# Side-chain changes in a nanobody against a CBS domain-containing protein

The target is a CBS domain-containing protein from Bdellovibrionota.

Target sequence, possibly one domain of the protein: MTKKIPQIQRYMTTTPVTIGSQESLQSAKSIMSELNIRHLPVVNEGSILGVISARDIDFIQGIRGTDLATQKVKDAMTVEPYIVSAETELAEVCDVMASQKIGSVLVQDNKKLVGIFTWVDALNAMAELMQTRLK

Starting nanobody, numbered sequentially along the chain: QVQLVESGGGLVQPGGSLRLSCAASGFTFSDYQMYWVRQAPGKGPEWLSHMQANSDIKKYTDSVKGRFTISRDNAKNTLYLQMNSLKPDDTAVYYCVAYMKFFDGPDYWGQGTQVTVSS

All structures and binding outcomes here are computed predictions, not measurements.

## Trial 1: S55Y and I57Y

The S55Y/I57Y variant shows greatly reduced predicted binding to the target. Both positions lie in the binder's CDR2, where S55 makes no steady contact and I57 rests against target V79 and E80. The variant cannot be placed on the target with confidence. Two large rings may crowd this edge of the interface, though neither is tested alone. The starting design remains the incumbent, the best so far.

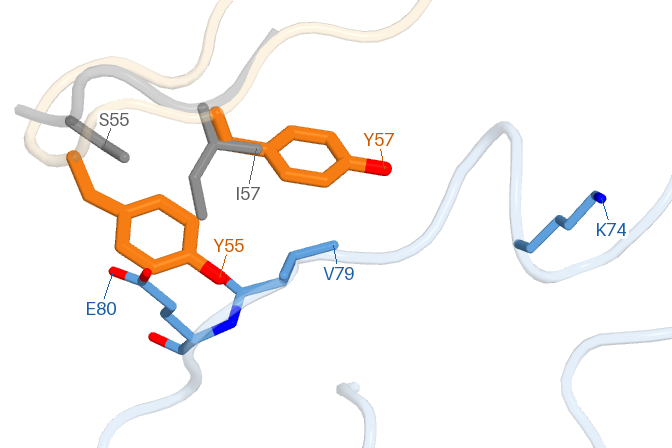
S55Y and I57Y are laid onto the earlier pose near target K74, V79 and E80, with old side chains gray, new ones orange and target residues blue. In every panel, a dashed line is a polar contact in that particular model; some don't hold up in repeat predictions, and the text doesn't count them.

## Trial 2: Y99E and K101H

Versus the incumbent, the Y99E/K101H variant is predicted to be much the weaker binder. In CDR3, Y99 lies against target R55 and F59 and hydrogen-bonds to target D56 and the backbone of R55 and D56. Binder K101 forms a salt bridge with target D56 and a hydrogen bond with target T78.

No reliable pose emerges for the variant. Losing a ring and a positive charge while adding an acid near target D56 plausibly disrupts this cluster. Both changes are dropped.

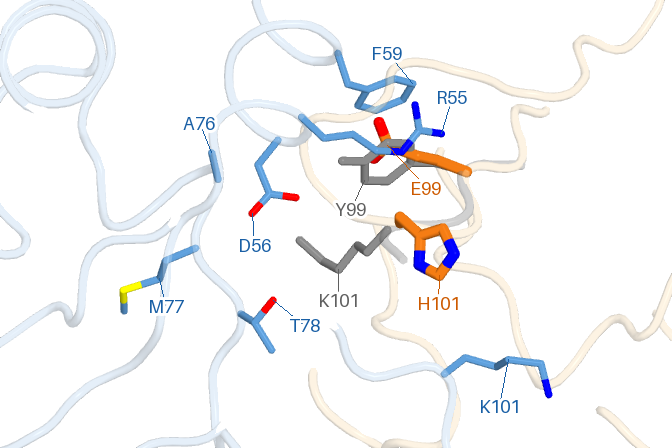
Y99E and K101H are overlaid on the earlier pose beside target R55, D56, F59 and T78.

## Trial 3: I57T and G105Q

If I57T and G105Q go ahead, the incumbent is expected to remain the better binder. In CDR2, T57 still touches target V79 and now hydrogen-bonds to target E80, as does binder S55. In CDR3, G105 only grazes target R55, whereas Q105 bonds to it through the backbone.

However, binder D104 loses its salt bridge with that arginine. This loss, or the smaller nonpolar surface at position 57, may outweigh the new hydrogen bonds, which must compete with water. Neither change is kept.

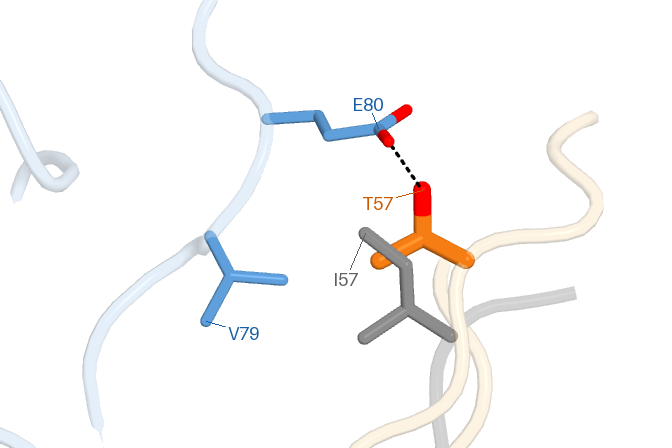
I57T is shown with target V79 and E80.

## Trial 4: I57V and K59L

Summary for I57V with K59L: a predicted setback. Valine trims a carbon from the CDR2 side chain that meets target V79 and E80, and leucine cannot reproduce the hydrogen bond from binder K59 to the backbone of target K74. Either could matter, but the variant has no dependable pose to inspect. The incumbent stays.

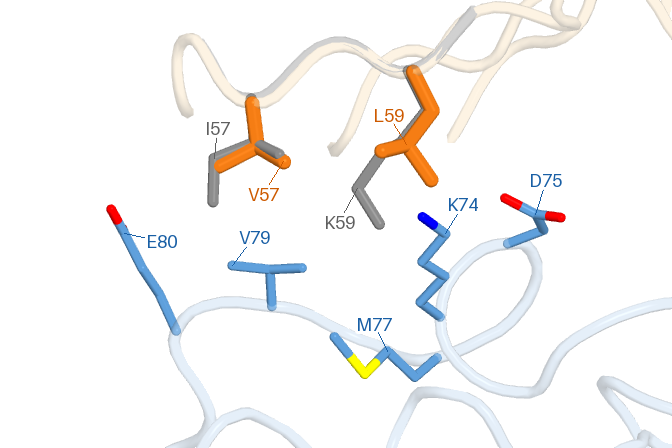
I57V and K59L are laid onto the earlier pose near target K74, D75, V79 and E80.

## Trial 5: N54R, Y99V and K101V

Consider N54R, Y99V and K101V. Relative to the incumbent, the modelled affinity is lowered. In CDR2, N54 hardly reaches target Q100, while R54 leans on it and bonds to the backbone of target S99, but also brings a positive charge close to target K101.

In CDR3, V99 retains only the contact with target F59, and V101 gives up the lysine's bonds to target D56 and T78. These losses probably exceed what the arginine adds, and all three changes are discarded.

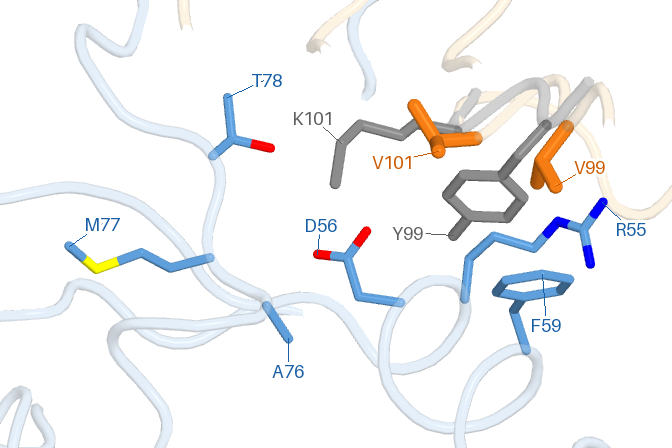
Y99V and K101V appear with target R55, D56, F59 and T78.

## Trial 6: Y35W and F102W

Grafting Y35W and F102W onto the incumbent improves its predicted grip on the target. In CDR1, Y35 covers target F59 and I60, and the larger W35 extends to I63 as well. In CDR3, W102 keeps the phenylalanine's contacts with target K101, I102 and G103 but no longer meets target W119.

Fuller coverage of the hydrophobic patch by W35 is a reasonable explanation, although the credit cannot be divided between the tryptophans. Both are carried forward in the new incumbent.

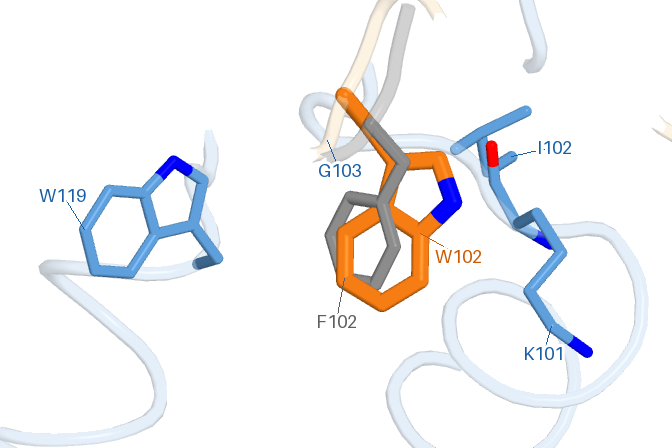
F102W is shown among target K101, I102, G103 and W119.

## Trial 7: Y99V

The Y99V variant shows sharply reduced binding in the prediction. Here position 99 is tested alone, and the model finds no convincing pose. A short, branched valine has no hydroxyl for hydrogen bonding and probably cannot span target R55 and F59 as the ring does. This trial cannot tell which loss matters more. The incumbent keeps Y99.

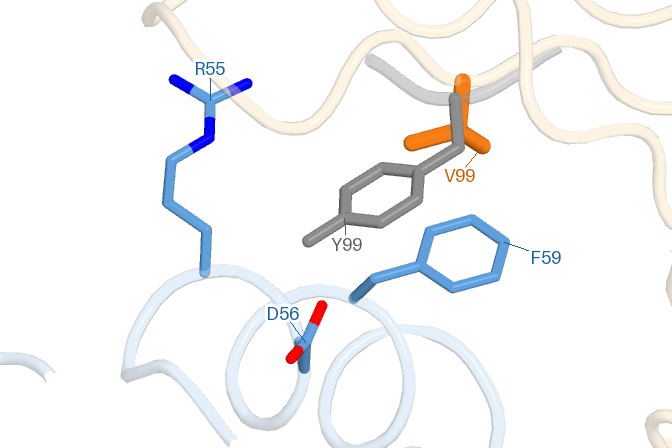
Y99V is shown beside target R55, D56 and F59.

## Trial 8: I57F, Y99H and D104L

Versus the incumbent, the I57F/Y99H/D104L variant is computed to be a far weaker binder. Its placement is uncertain, so only the old contacts offer clues. Binder D104 scarcely touches target R55 in the incumbent and has little direct contact to lose. Likelier causes are the bulkier F57 beside target V79 and E80, or the smaller, more polar H99 beside target F59. None of the changes is retained.

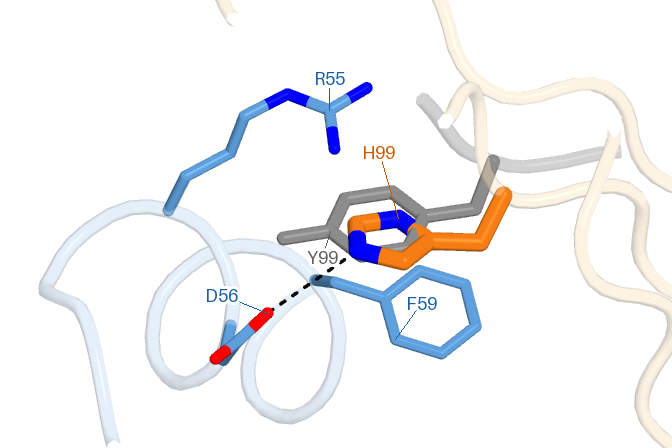
Y99H appears with target R55, D56 and F59.

## Trial 9: K101E

If K101E goes ahead, the incumbent is predicted to be outperformed. This charge reversal in CDR3 gives up the salt bridge with target D56 and the contacts with target T78. Instead, E101 hydrogen-bonds to target H39 and S53 and sits against the serine. Elsewhere, binder K59 gains a bond to the backbone of target M77, and binder M100 meets target K101.

As the only change, K101E earns the credit and joins the incumbent. With target R55 nearby, an acid may suit this spot better than a base, even one that forms a salt bridge.

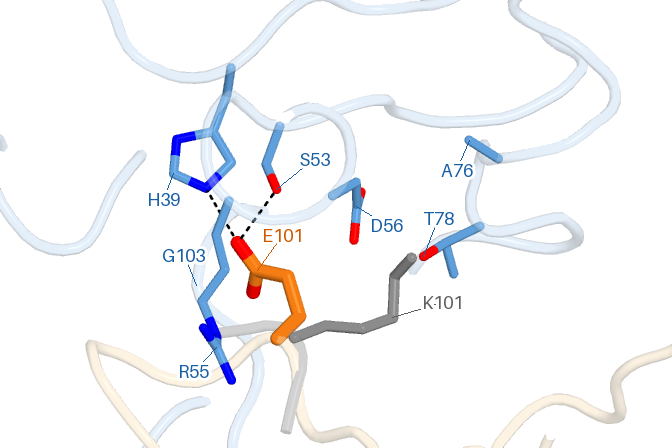
K101E is shown with target H39, S53, R55, D56 and T78.

## Trial 10: Q33I and G105A

Summary for Q33I with G105A: a large predicted setback. In CDR1, Q33 just brushes target D56 and T78, and I33 has no lasting contact. In CDR3, A105 preserves the glycine's backbone bond to target R55.

These local contacts explain little. Farther away, binder Q52 and K59 lose their hydrogen bonds to the target backbone at V79, K74 and M77, suggesting that the changes shift how CDR2 sits. Both are rejected.

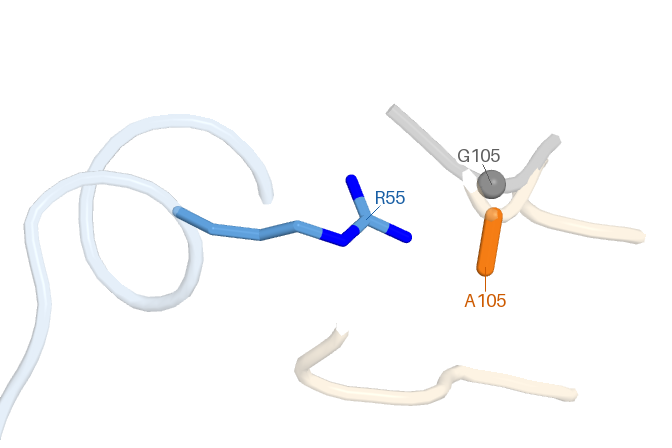
G105A is shown next to target R55.

## Trial 11: V97W and Y99R

Consider V97W and Y99R. Relative to the incumbent, the computed affinity falls steeply. Binder V97 and Y99 both press against target F59 from CDR3. Tryptophan may be too large for the valine's space, and arginine would put a positive charge near target R55. With no trustworthy pose, both ideas remain inferences. The incumbent is unchanged.

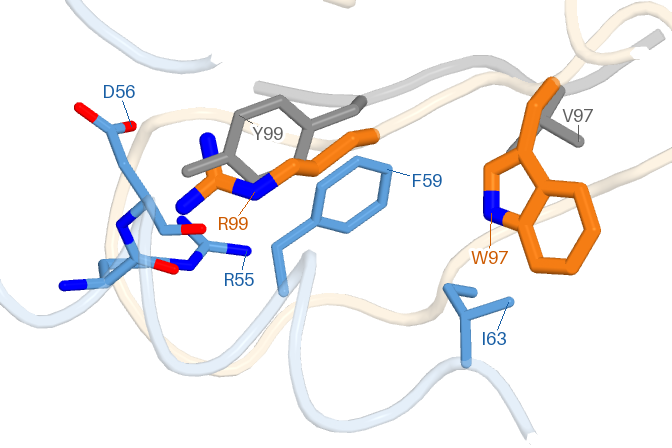
V97W and Y99R appear with target R55, D56, F59 and I63.

## Trial 12: W35Y and E101K

Grafting W35Y and E101K onto the incumbent greatly loosens its modelled grip. Both restore starting residues. Y35 touches only target F59, leaving I60 and I63, while binder K101 returns from target H39 and S53 to D56 and T78. Binder H50 and K59 also lose bonds to the backbone of target D75 and M77, respectively.

The result agrees with trial 9 and suggests that W102, still present, cannot sustain the gains alone. W35 and E101 stay.

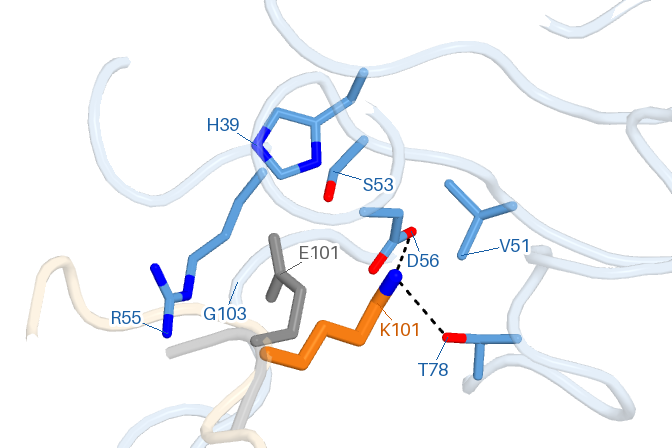
E101K is shown with target H39, S53, R55, D56 and T78.

## Trial 13: Y99S, D104G and G105F

The Y99S/D104G/G105F variant shows much poorer predicted binding. Serine removes the ring lying against target R55 and F59. The other changes add a glycine at one CDR3 position and remove it from the next, which could reshape the backbone that bonds to target R55. No clear pose is available to separate these effects, and the incumbent stands.

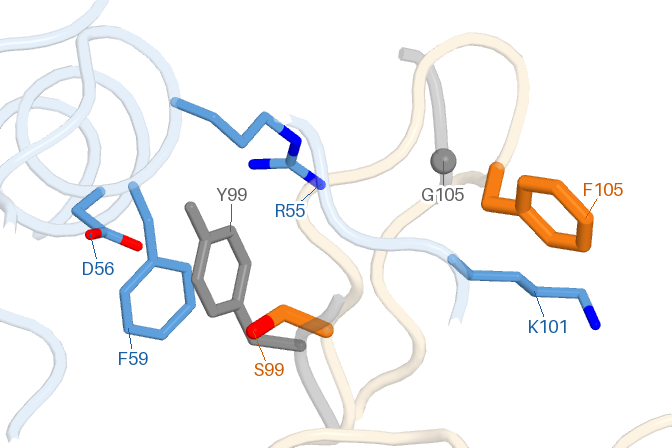
Y99S and G105F appear with target R55, D56, F59 and K101.

## Trial 14: Y99F, P106W and D107I

Versus the incumbent, the Y99F/P106W/D107I variant is predicted to be the stronger binder. In CDR3, F99 loses the tyrosine's hydrogen bonds but rests on target R55, D56 and F59. I107 gives up a salt bridge with target R55 while staying against F59, and W106, like the proline, only skims R55. Binder W102 gains a backbone bond to that arginine as F103 loses one, and binder E101 no longer bonds to target H39.

More nonpolar surroundings for target F59 may repay the lost polar bonds. No change is isolated, but at position 99 the ring appears to matter more than the hydroxyl. All three are carried forward.

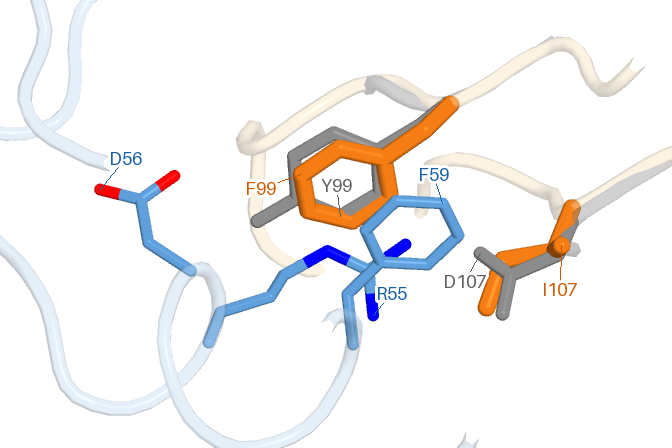
Y99F and D107I are shown with target R55, D56 and F59.

## Trial 15: W35Y and E101S

If W35Y and E101S go ahead, the incumbent is expected to be the better binder by far. Y35 touches target F59 and I63 but not I60, and binder framework residue W47 loses its contacts with target I60, Q71 and D75. S101 keeps the bonds to target S53 and R55 and adds one to D56, but lacks the negative charge. Poorer packing around position 35, the missing charge, or both could be responsible. Neither change is adopted.

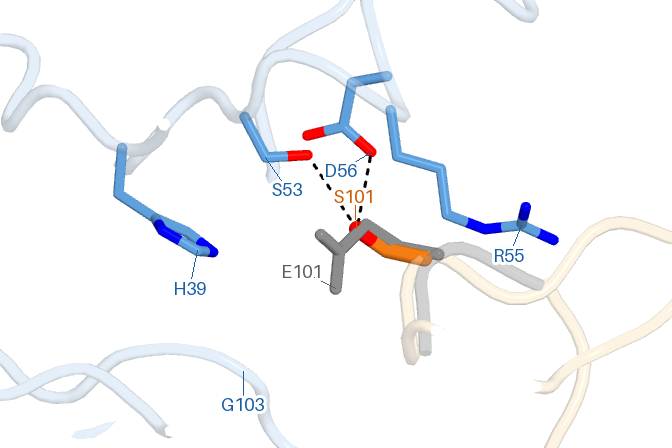
E101S is shown with target H39, S53, R55 and D56.

## What this target wants from a binder

The best design is that of trial 14, carrying Y35W, Y99F, K101E, F102W, P106W and D107I. It is predicted to bind far better than the start, with a confidently modelled interface.

Final sequence: QVQLVESGGGLVQPGGSLRLSCAASGFTFSDYQMWWVRQAPGKGPEWLSHMQANSDIKKYTDSVKGRFTISRDNAKNTLYLQMNSLKPDDTAVYYCVAFMEWFDGWIYWGQGTQVTVSS

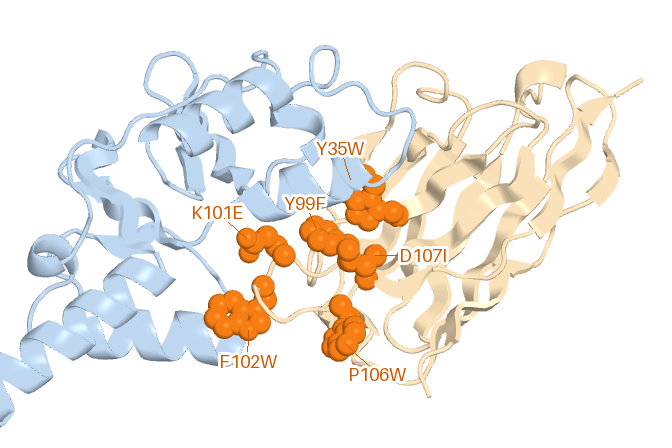
The whole final complex shows the target in pale blue and the binder in pale orange, with side chains that differ from the start as orange spheres.

The predictions favor hydrophobic cover for target F59, I60 and I63, supplied by binder W35, V97, F99 and I107 with framework V37, P45 and W47. Position 99 appears to need a six-membered aromatic ring. At binder position 101, glutamate facing target S53 is preferred to lysine. The CDR3 backbone holds target R55, while binder W102 covers target residues 101 to 103 and binder F103 meets target W119. The individual value of W35, W102, W106 and I107 remains untested.

In CDR2, the predictions favor keeping I57 against target V79 and E80, along with polar H50, Q52 and K59 for bonds to the target backbone. They argue against small or charged residues, or histidine, at position 99. On evidence from combined changes only, they also discourage tyrosine at 35, added bulk at 57 or 97, and replacing G105.